User: The target is a GAF domain-containing protein from a Bacteroidota bacterium.

Target sequence: MRRKKRKFSVCNMETSFTEILNSNQSREEKLRLAAEKIRQLKGYSWVGIYDVGDKEITNLAWAGRSEPVIHSFPKDKGLNGRAVMKKQSVIVNDIDKDEDYLLTFTNTQSEIVAPVFDASGRQIVATIDVESEMENAFANEDVIFLEDCARQISGLWSE

Starting minibinder sequence: GLTPTEEKFAKLQMRHSNVLYAIEVLRGSSAFTERALQELLDAKARVEAALVIVGAEVEAERAQ

Predicted starting complex, target first:
């Protein structure tokens, strides 16, 4: 199928999180809505948003089939930990070849993680984690998209 | 290289290592729950059962 959706060509307008962020919803609900919007905009199978604390990374919200098997883990573990430690997005398109993969689901085949920086741009406060049952599900276009999403939702960590 | 069946076996071995790693991380986690552990133990059992089956297939192919 070659049909290019008009929504794709206006990605900036549809990737706006302003309505969610300015709503009267709780922070928890805003995060849930953000995860679902990210999932729907790209047709991702599963999206998680994690808080990066002093010692642990903790799931705050998810969208897709179910919650992750491990809700909280040490800051230096998994691909979320790798993204935090390297301060950059991580793509693993075959988790069966990556020694650092921390199981979120038993059938995950690829994962991409984008860090969320604070307002100063110096400290990672969260991660956006996307997982797929398909190998090779992610490319550089997904990095660009998720890093933009990360910038837009970062205000949820500003008090 | 590897035959398709041998590749399947190698992928299962890595998946097994990943499940064992996840159990190790979970046991040290502040968010440990019996439910999460049971889910990982079920996954471990499924991978181990698959390893037995596919391993036997590899050996049968090599004997031909």
């Amino acid at each position: 199928m070659r049909r290019k959706k008009r929504k794709f060509s206006v990605c900036n307008m549809e990737t706006s999180f302003t309505e969610i962020l300015n709503s009267n919803q709780s922070r928890e609900e805003k995060l849930r809505l953000a995860a679902e919007k990210i999932r729907q905009l790209k047709g991702y199978s599963w999206v998680g948003i994690y808080d990066v604390g002093d010692k642990e990374i903790t799931n705050l919200a998810w969208a897709g089939r179910s919650e992750p098997v491990i809700h909280s883990f040490p800051k230096d573990k998994g691909l979320n930990g790798r993204a935090v430690m390297k301060k950059q997005s991580v793509i693993v398109n075959d988790i069966d070849k990556d020694e650092d993969y921390l199981l979120t689901f038993t059938n995950t085949q690829s994962e991409i993680v984008a860090p969320v920086f604070d307002a100063s741009g110096r400290q990672i406060v969260a991660t956006i984690d996307v997982e797929s049952e398909m190998e090779n599900a992610f490319a550089n276009e997904d990095v660009i998209f998720l890093e933009d999403c990360a910038r837009q939702i970062s205000g949820l960590w500003s008090e | 290289g590897l035959t398709p069946t041998e590749e399947k076996f190698a992928k299962l071995q890595m998946r097994h290592s990943n499940v064992l790693y996840a159990i190790e991380v979970l046991r040290g986690s502040s968010a440990f729950t019996e439910r999460a552990l049971q889910e990982l133990l079920d996954a471990k059992a499924r991978v181990e059962a698959a390893l037995v089956i596919v391993g036997a297939e590899v050996e049968a192919e090599r004997a031909q």

Expert: Every structure and outcome here reflects a computed view of the interface, not a laboratory measurement.

User: After K to L at position 11, does the binder hold the target more or less avidly?

Expert: Less avidly, the prediction suggests. In the starting design, K11 on the binder's first helix forms a salt bridge with the target's E135. Leucine has no charge to offer that carboxylate, and the mutant cannot be placed reliably on the target. Losing the charge pair is the likely cause, and the starting design remains the baseline.

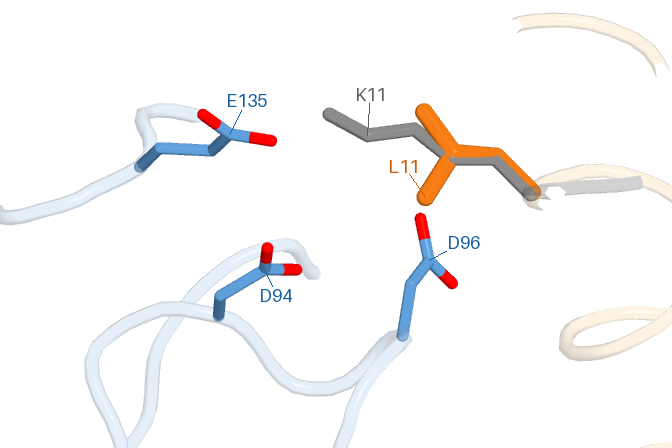
K to L at position 11, overlaid on the earlier pose, with the old side chain gray, the new one orange and target residues D94, D96 and E135 blue. Dashes in these pictures mark polar contacts in a single prediction; only those that persist from model to model count as bonds in the text.

User: Can the mutant with Y to W at position 21 out-bind the baseline?

Expert: No, it is predicted to fall short. Y21, on the first helix, rests against the target's K77 and L102. With tryptophan, no dependable binding arrangement emerges. The larger ring may fit poorly there, and it brings no negative charge to complement the lysine. The mutation is dropped.

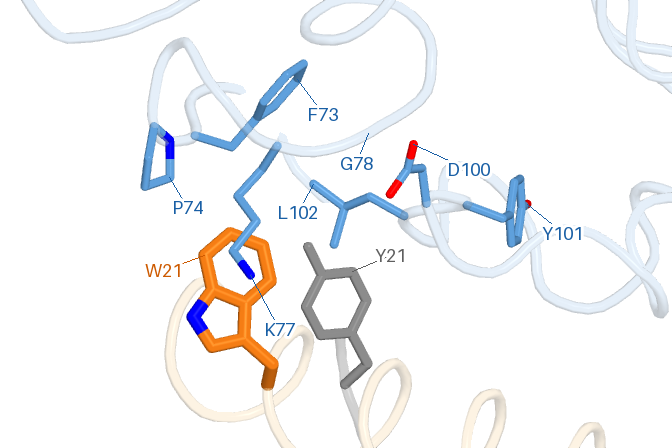
Y to W at position 21, with target residues including F73, K77 and L102.

User: Good or bad for binding: R to K at position 15?

Expert: Neither, as modelled. R15, on the first helix, makes a salt bridge with the target's D96, whereas lysine only grazes target D96 and T106. Keeping a positive charge near the aspartate may be enough to make up for the looser contact. The baseline keeps R15.

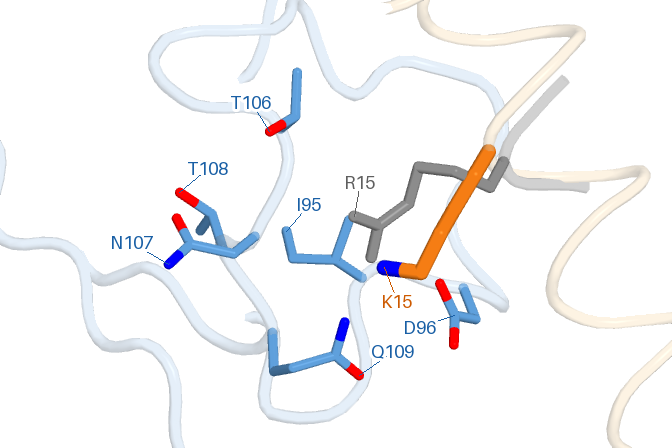
R to K at position 15, near the target's D96, T106 and Q109.

User: Could R to E at position 15 weaken the interaction with the target?

Expert: Yes, it is predicted to weaken it. The mutation puts a negative charge where arginine pairs with the target's D96, and the binder's placement becomes uncertain. Repulsion between the carboxylates, on top of the lost salt bridge, is a reasonable explanation. R15 stays.

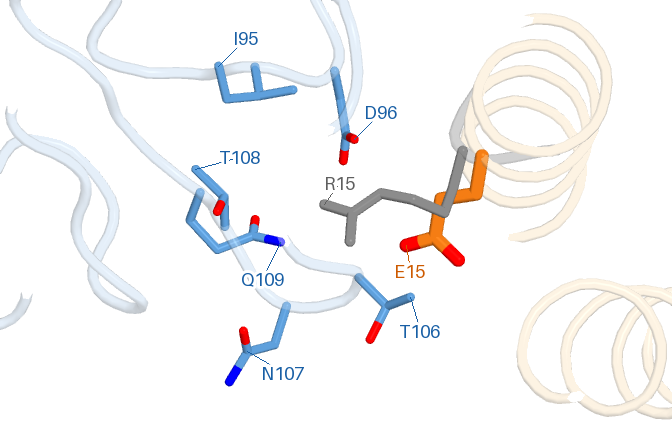
R to E at position 15, with target residues I95, D96 and T106.

User: What's the binding outcome of M to Y at position 14?

Expert: A predicted reduction. M14, on the first helix, lies against the target's D96, while the tyrosine mutant yields no trustworthy complex. Methionine can bend to follow a surface, and a rigid aromatic ring may be unable to do the same here. M14 is retained.

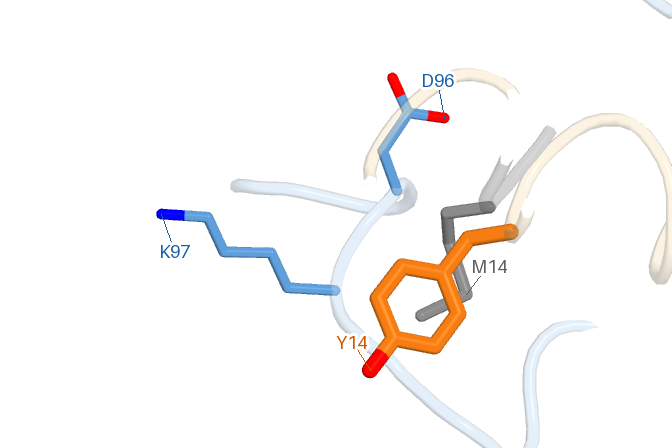
M to Y at position 14, beside the target's D96 and K97.

User: Does A to E at position 22 give the target a stronger partner than the baseline?

Expert: No, a weaker one is expected. A22, on the first helix, lightly touches the target's I70, L102 and L103, all hydrophobic. The mutant has no well-defined position on the target, plausibly because glutamate pushes a larger, charged group into that oily patch. The baseline is unchanged.

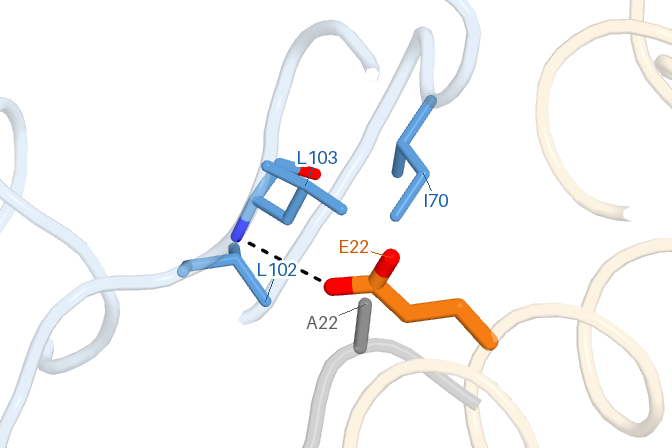
A to E at position 22, with the target's I70, L102 and L103.

User: After Y to E at position 21, does the binder bind more or less avidly?

Expert: More avidly, by the prediction. Tyrosine leans on the target's K77 and L102, whereas glutamate forms a salt bridge with K77. Together with the tryptophan result, this suggests that complementing the lysine's charge is worth more here than aromatic bulk. E21 is carried into the new baseline.

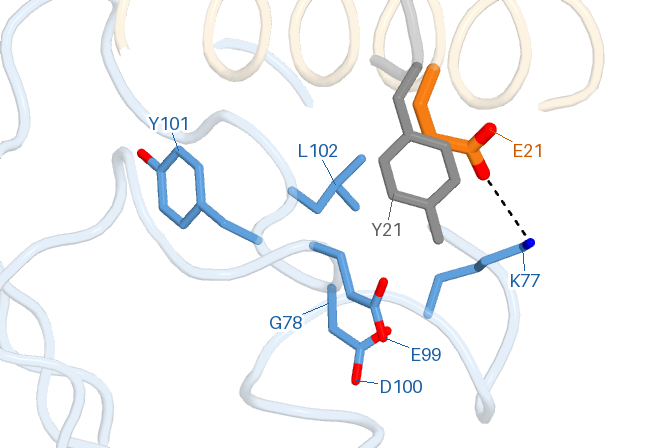
Y to E at position 21, near target residues K77, Y101 and L102.

User: Can the mutant with A to I at position 22 out-bind this baseline?

Expert: No, it falls far short in the prediction. Alanine just reaches the target's I70, L102 and L103, and with isoleucine the complex is no longer convincingly defined. Isoleucine matches the patch's hydrophobic character, so size or shape is the likelier problem: there may be room only for something small. A22 stays.

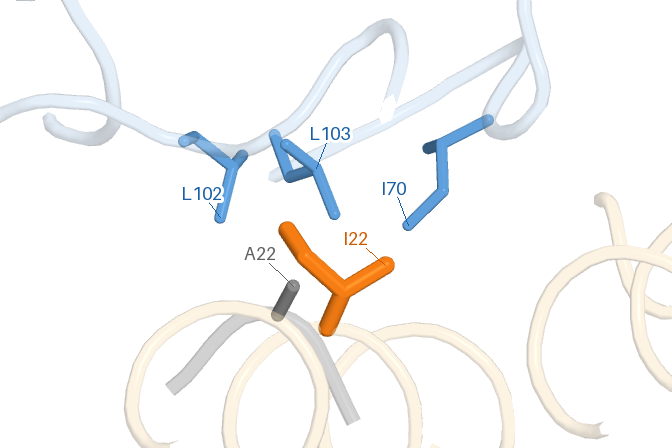
A to I at position 22, beside target residues I70, L102 and L103.

User: Good or bad for binding: V to L at position 25?

Expert: Bad, according to the prediction. V25, late in the first helix, nestles against the target's F73 and L102. Leucine is also hydrophobic, but it is longer and branches farther from the backbone, and the mutant's docking is uncertain. The site probably suits valine's compact shape, and the baseline keeps it.

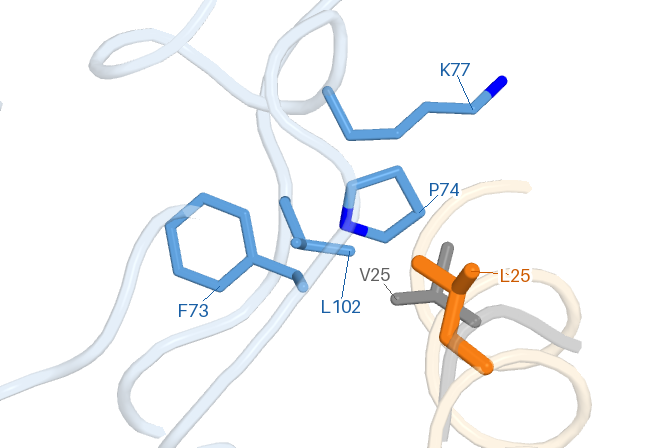
V to L at position 25, with the target's F73, P74, K77 and L102.

User: Could V to I at position 19 weaken the interaction?

Expert: Unlikely; predicted binding stays similar. Valine and isoleucine at this first-helix position both only brush the target's L103. The binder's R15 gains some packing against target D96, without a noticeable benefit. Position 19 appears peripheral enough to tolerate the extra carbon, and V19 remains.

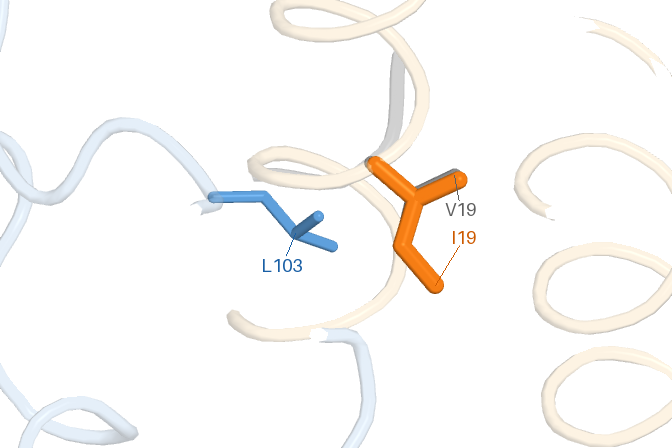
V to I at position 19, next to the target's L103.

User: What's the binding outcome of A to Y at position 43?

Expert: A predicted improvement. A43, on the second helix, contacts the target's T106, and tyrosine keeps that contact while also reaching target L103. Elsewhere, binder R15 gains packing against target D96, and binder E39 loses its contact with target V69. The ring probably helps by covering hydrophobic surface beyond alanine's reach. Y43 joins E21 in the baseline.

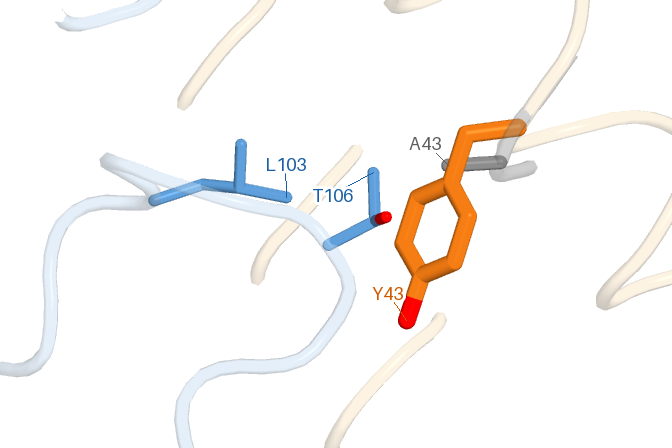
A to Y at position 43, with target residues L103 and T106.

User: Does L to Y at position 26 give the target a stronger partner?

Expert: No, a much weaker one, as computed. Both side chains sit against the target's I70 from the first helix, so the local contact does not explain the drop. However, binder S30 loses its hydrogen bond to target E56, and binder L40 loses its packing against target L103. The bigger ring may shift the binder enough to disturb those contacts. L26 is kept.

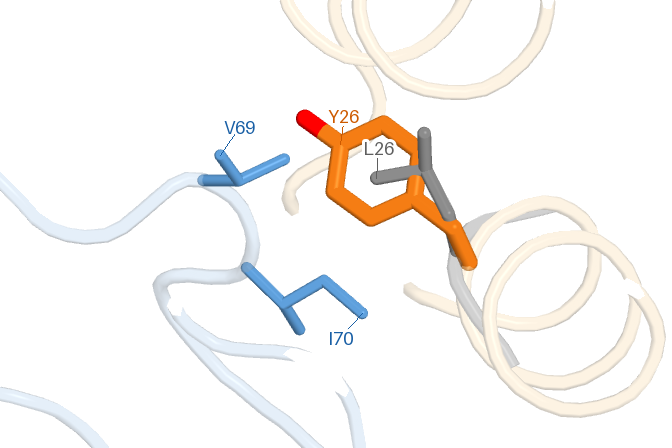
L to Y at position 26, beside the target's V69 and I70.

User: After A to E at position 22 on the current baseline, is binding more or less avid?

Expert: Far less avid, the prediction indicates. A22 still skims the target's I70, L102 and L103, and glutamate again leaves the binder without a credible placement. Having E21 and Y43 does not rescue the mutation, which supports the idea that this spot needs a small side chain. Alanine stays.

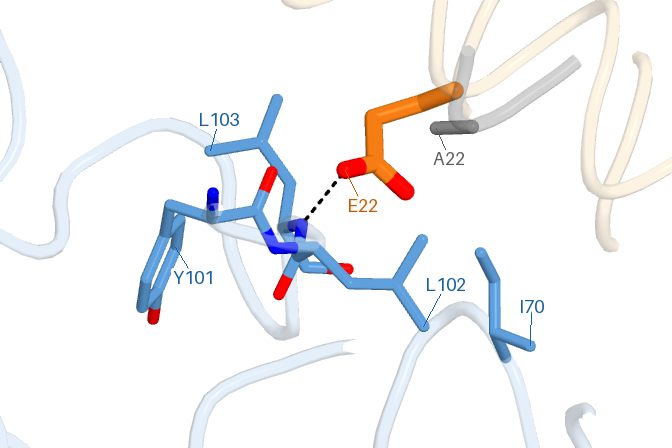
A to E at position 22, with target residues I70, Y101, L102 and L103.

User: Can the mutant with L to R at position 40 out-bind the baseline?

Expert: No, it is predicted to fall far short. L40, on the second helix, makes hydrophobic contact with the target's V69 and L103. With arginine, how the proteins meet is unresolved. Its charged tip is costly to take out of water, and those nonpolar neighbours presumably offer no compensation. L40 is retained.

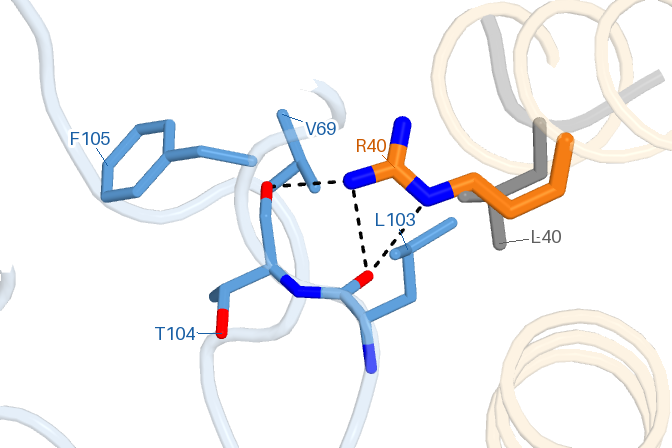
L to R at position 40, near the target's V69, L103 and F105.

User: Good or bad for binding: V to W at position 25?

Expert: Very bad, as modelled. In this baseline, V25 is tucked among the target's I70, F73 and L102. The tryptophan mutant gives no reliable structure of the complex. As with leucine, crowding is the likely reason, since a bulky side chain in a snug site can hold the surfaces apart. V25 stays.

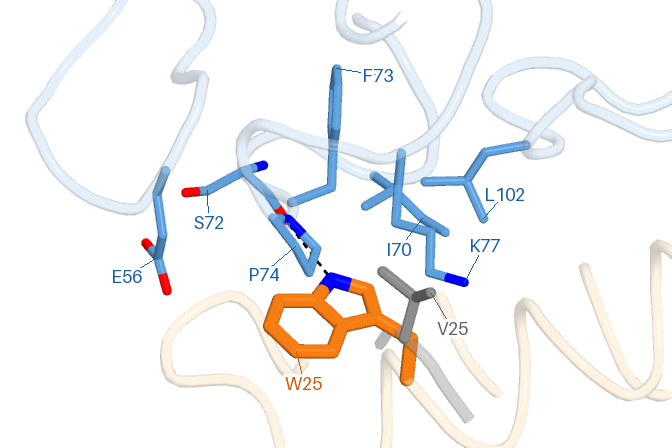
V to W at position 25, with target residues including I70, F73 and L102.

User: Could R to S at position 15 weaken the interaction?

Expert: Yes, weaker binding is expected. R15 now lies along the target's D96, forms a salt bridge with it and donates a hydrogen bond to the backbone of target T106. Serine makes no lasting contact. Binder M14 and L40 also lose their packing against target E99 and L103 respectively, though binder A31 gains contact with target S72. Since lysine is tolerated and glutamate is not, a long, positive side chain seems to be what matters. R15 remains.

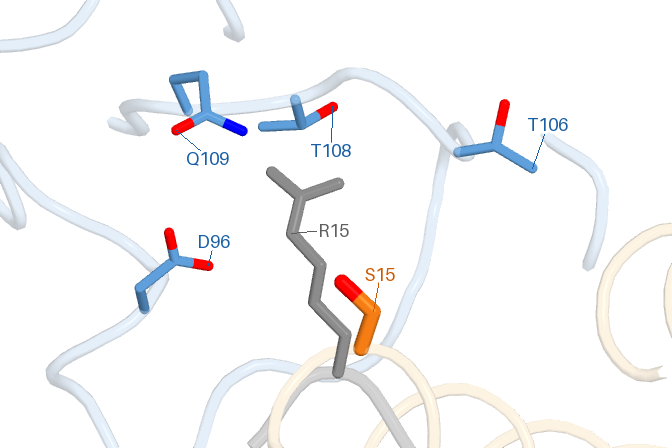
R to S at position 15, near target residues D96, T106, T108 and Q109.

User: What's the binding outcome of N to H at position 18?

Expert: An improvement in predicted binding. N18, midway along the first helix, makes only glancing contact with the target's I95, D98, E99 and Y101. Histidine settles against I95 and Y101 and hydrogen-bonds to the backbone of D98, while binder M14 gains contact with target K97 and D98. The imidazole ring offers both a flat face and polar nitrogens, which probably suits this mixed surface. H18 enters the baseline.

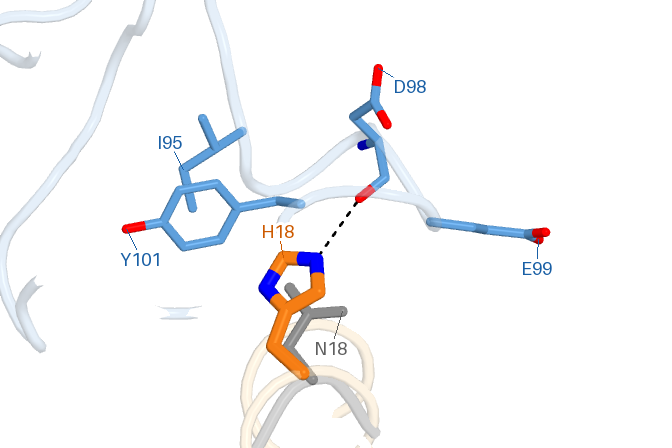
N to H at position 18, with the target's I95, D98, E99 and Y101.

User: Does V to P at position 25 give the target a stronger partner?

Expert: No, a far weaker one is predicted. Valine contacts the target's I70, F73, K77 and L102, and proline holds none of them consistently. In the binder's loop, S29 loses its hydrogen bond to the backbone of target S72 and A31 leaves target H71, although binder A36 gains contact with target V69. Proline lacks the backbone NH that helices rely on, so it may distort the helix and the loop beyond. V25 is kept.

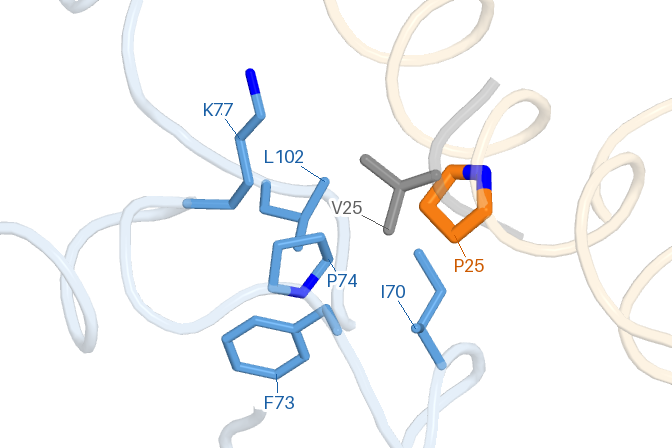
V to P at position 25, among target residues I70, F73, K77 and L102.

User: After T to S at position 3, does the binder bind more or less avidly?

Expert: Apparently neither; computed binding looks unchanged. Position 3 sits in a loop near the binder's N-terminus, where neither residue has a persistent contact with the target. Removing a methyl group there presumably matters little, and the baseline keeps T3.

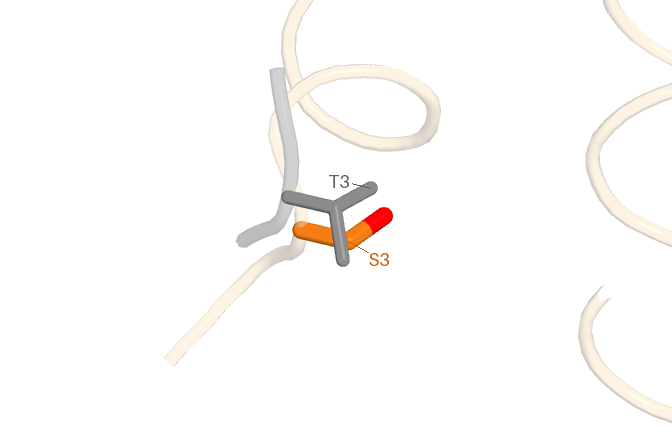
T to S at position 3, with no target residue near enough to be drawn.

User: Which design comes out best overall?

Expert: The one combining N to H at position 18, Y to E at position 21 and A to Y at position 43. It is predicted to bind far better than the starting design, and its interface is modelled with confidence.

Its sequence is: GLTPTEEKFAKLQMRHSHVLEAIEVLRGSSAFTERALQELLDYKARVEAALVIVGAEVEAERAQ

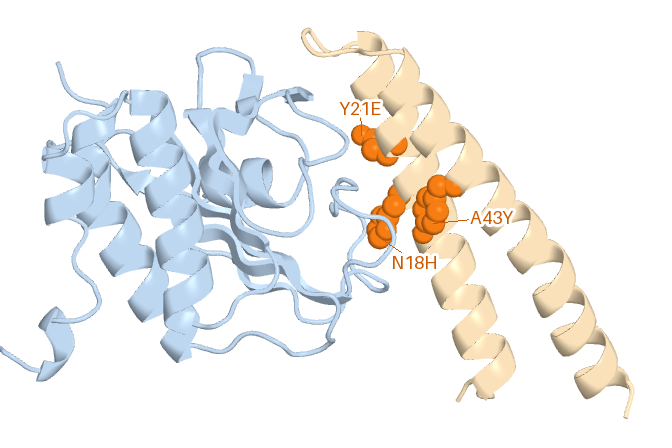
The whole final complex, with the target pale blue, the binder pale orange and the side chains that differ from the start as orange spheres.

User: What does this target want from a binder?

Expert: The predictions favor complementary charges along the binder's first helix: K11 for target E135, R15 for target D96 (lysine does about as well) and E21 for target K77. Between them, they favor flexible M14 along target D96 to E99, and H18 against target I95 and Y101, with a hydrogen bond to the D98 backbone.

At the target's hydrophobic surface, they favor carefully sized binder side chains: small A22, compact V25 against target I70, F73 and L102, and L26 beside I70. The second helix supplies L40 for target V69 and L103, and the larger Y43 for L103 and T106. The binder's loop adds hydrogen bonds from S29 and S30 to the target's S72 backbone and E56, and rests A31 on target H71.

The changes to avoid in the binder, by these predictions, are removing the positive charge at 11 or 15, placing a charged residue at 22 or 40, adding bulk at 14, 22, 25 or 26, keeping a large aromatic at 21, and putting proline at 25.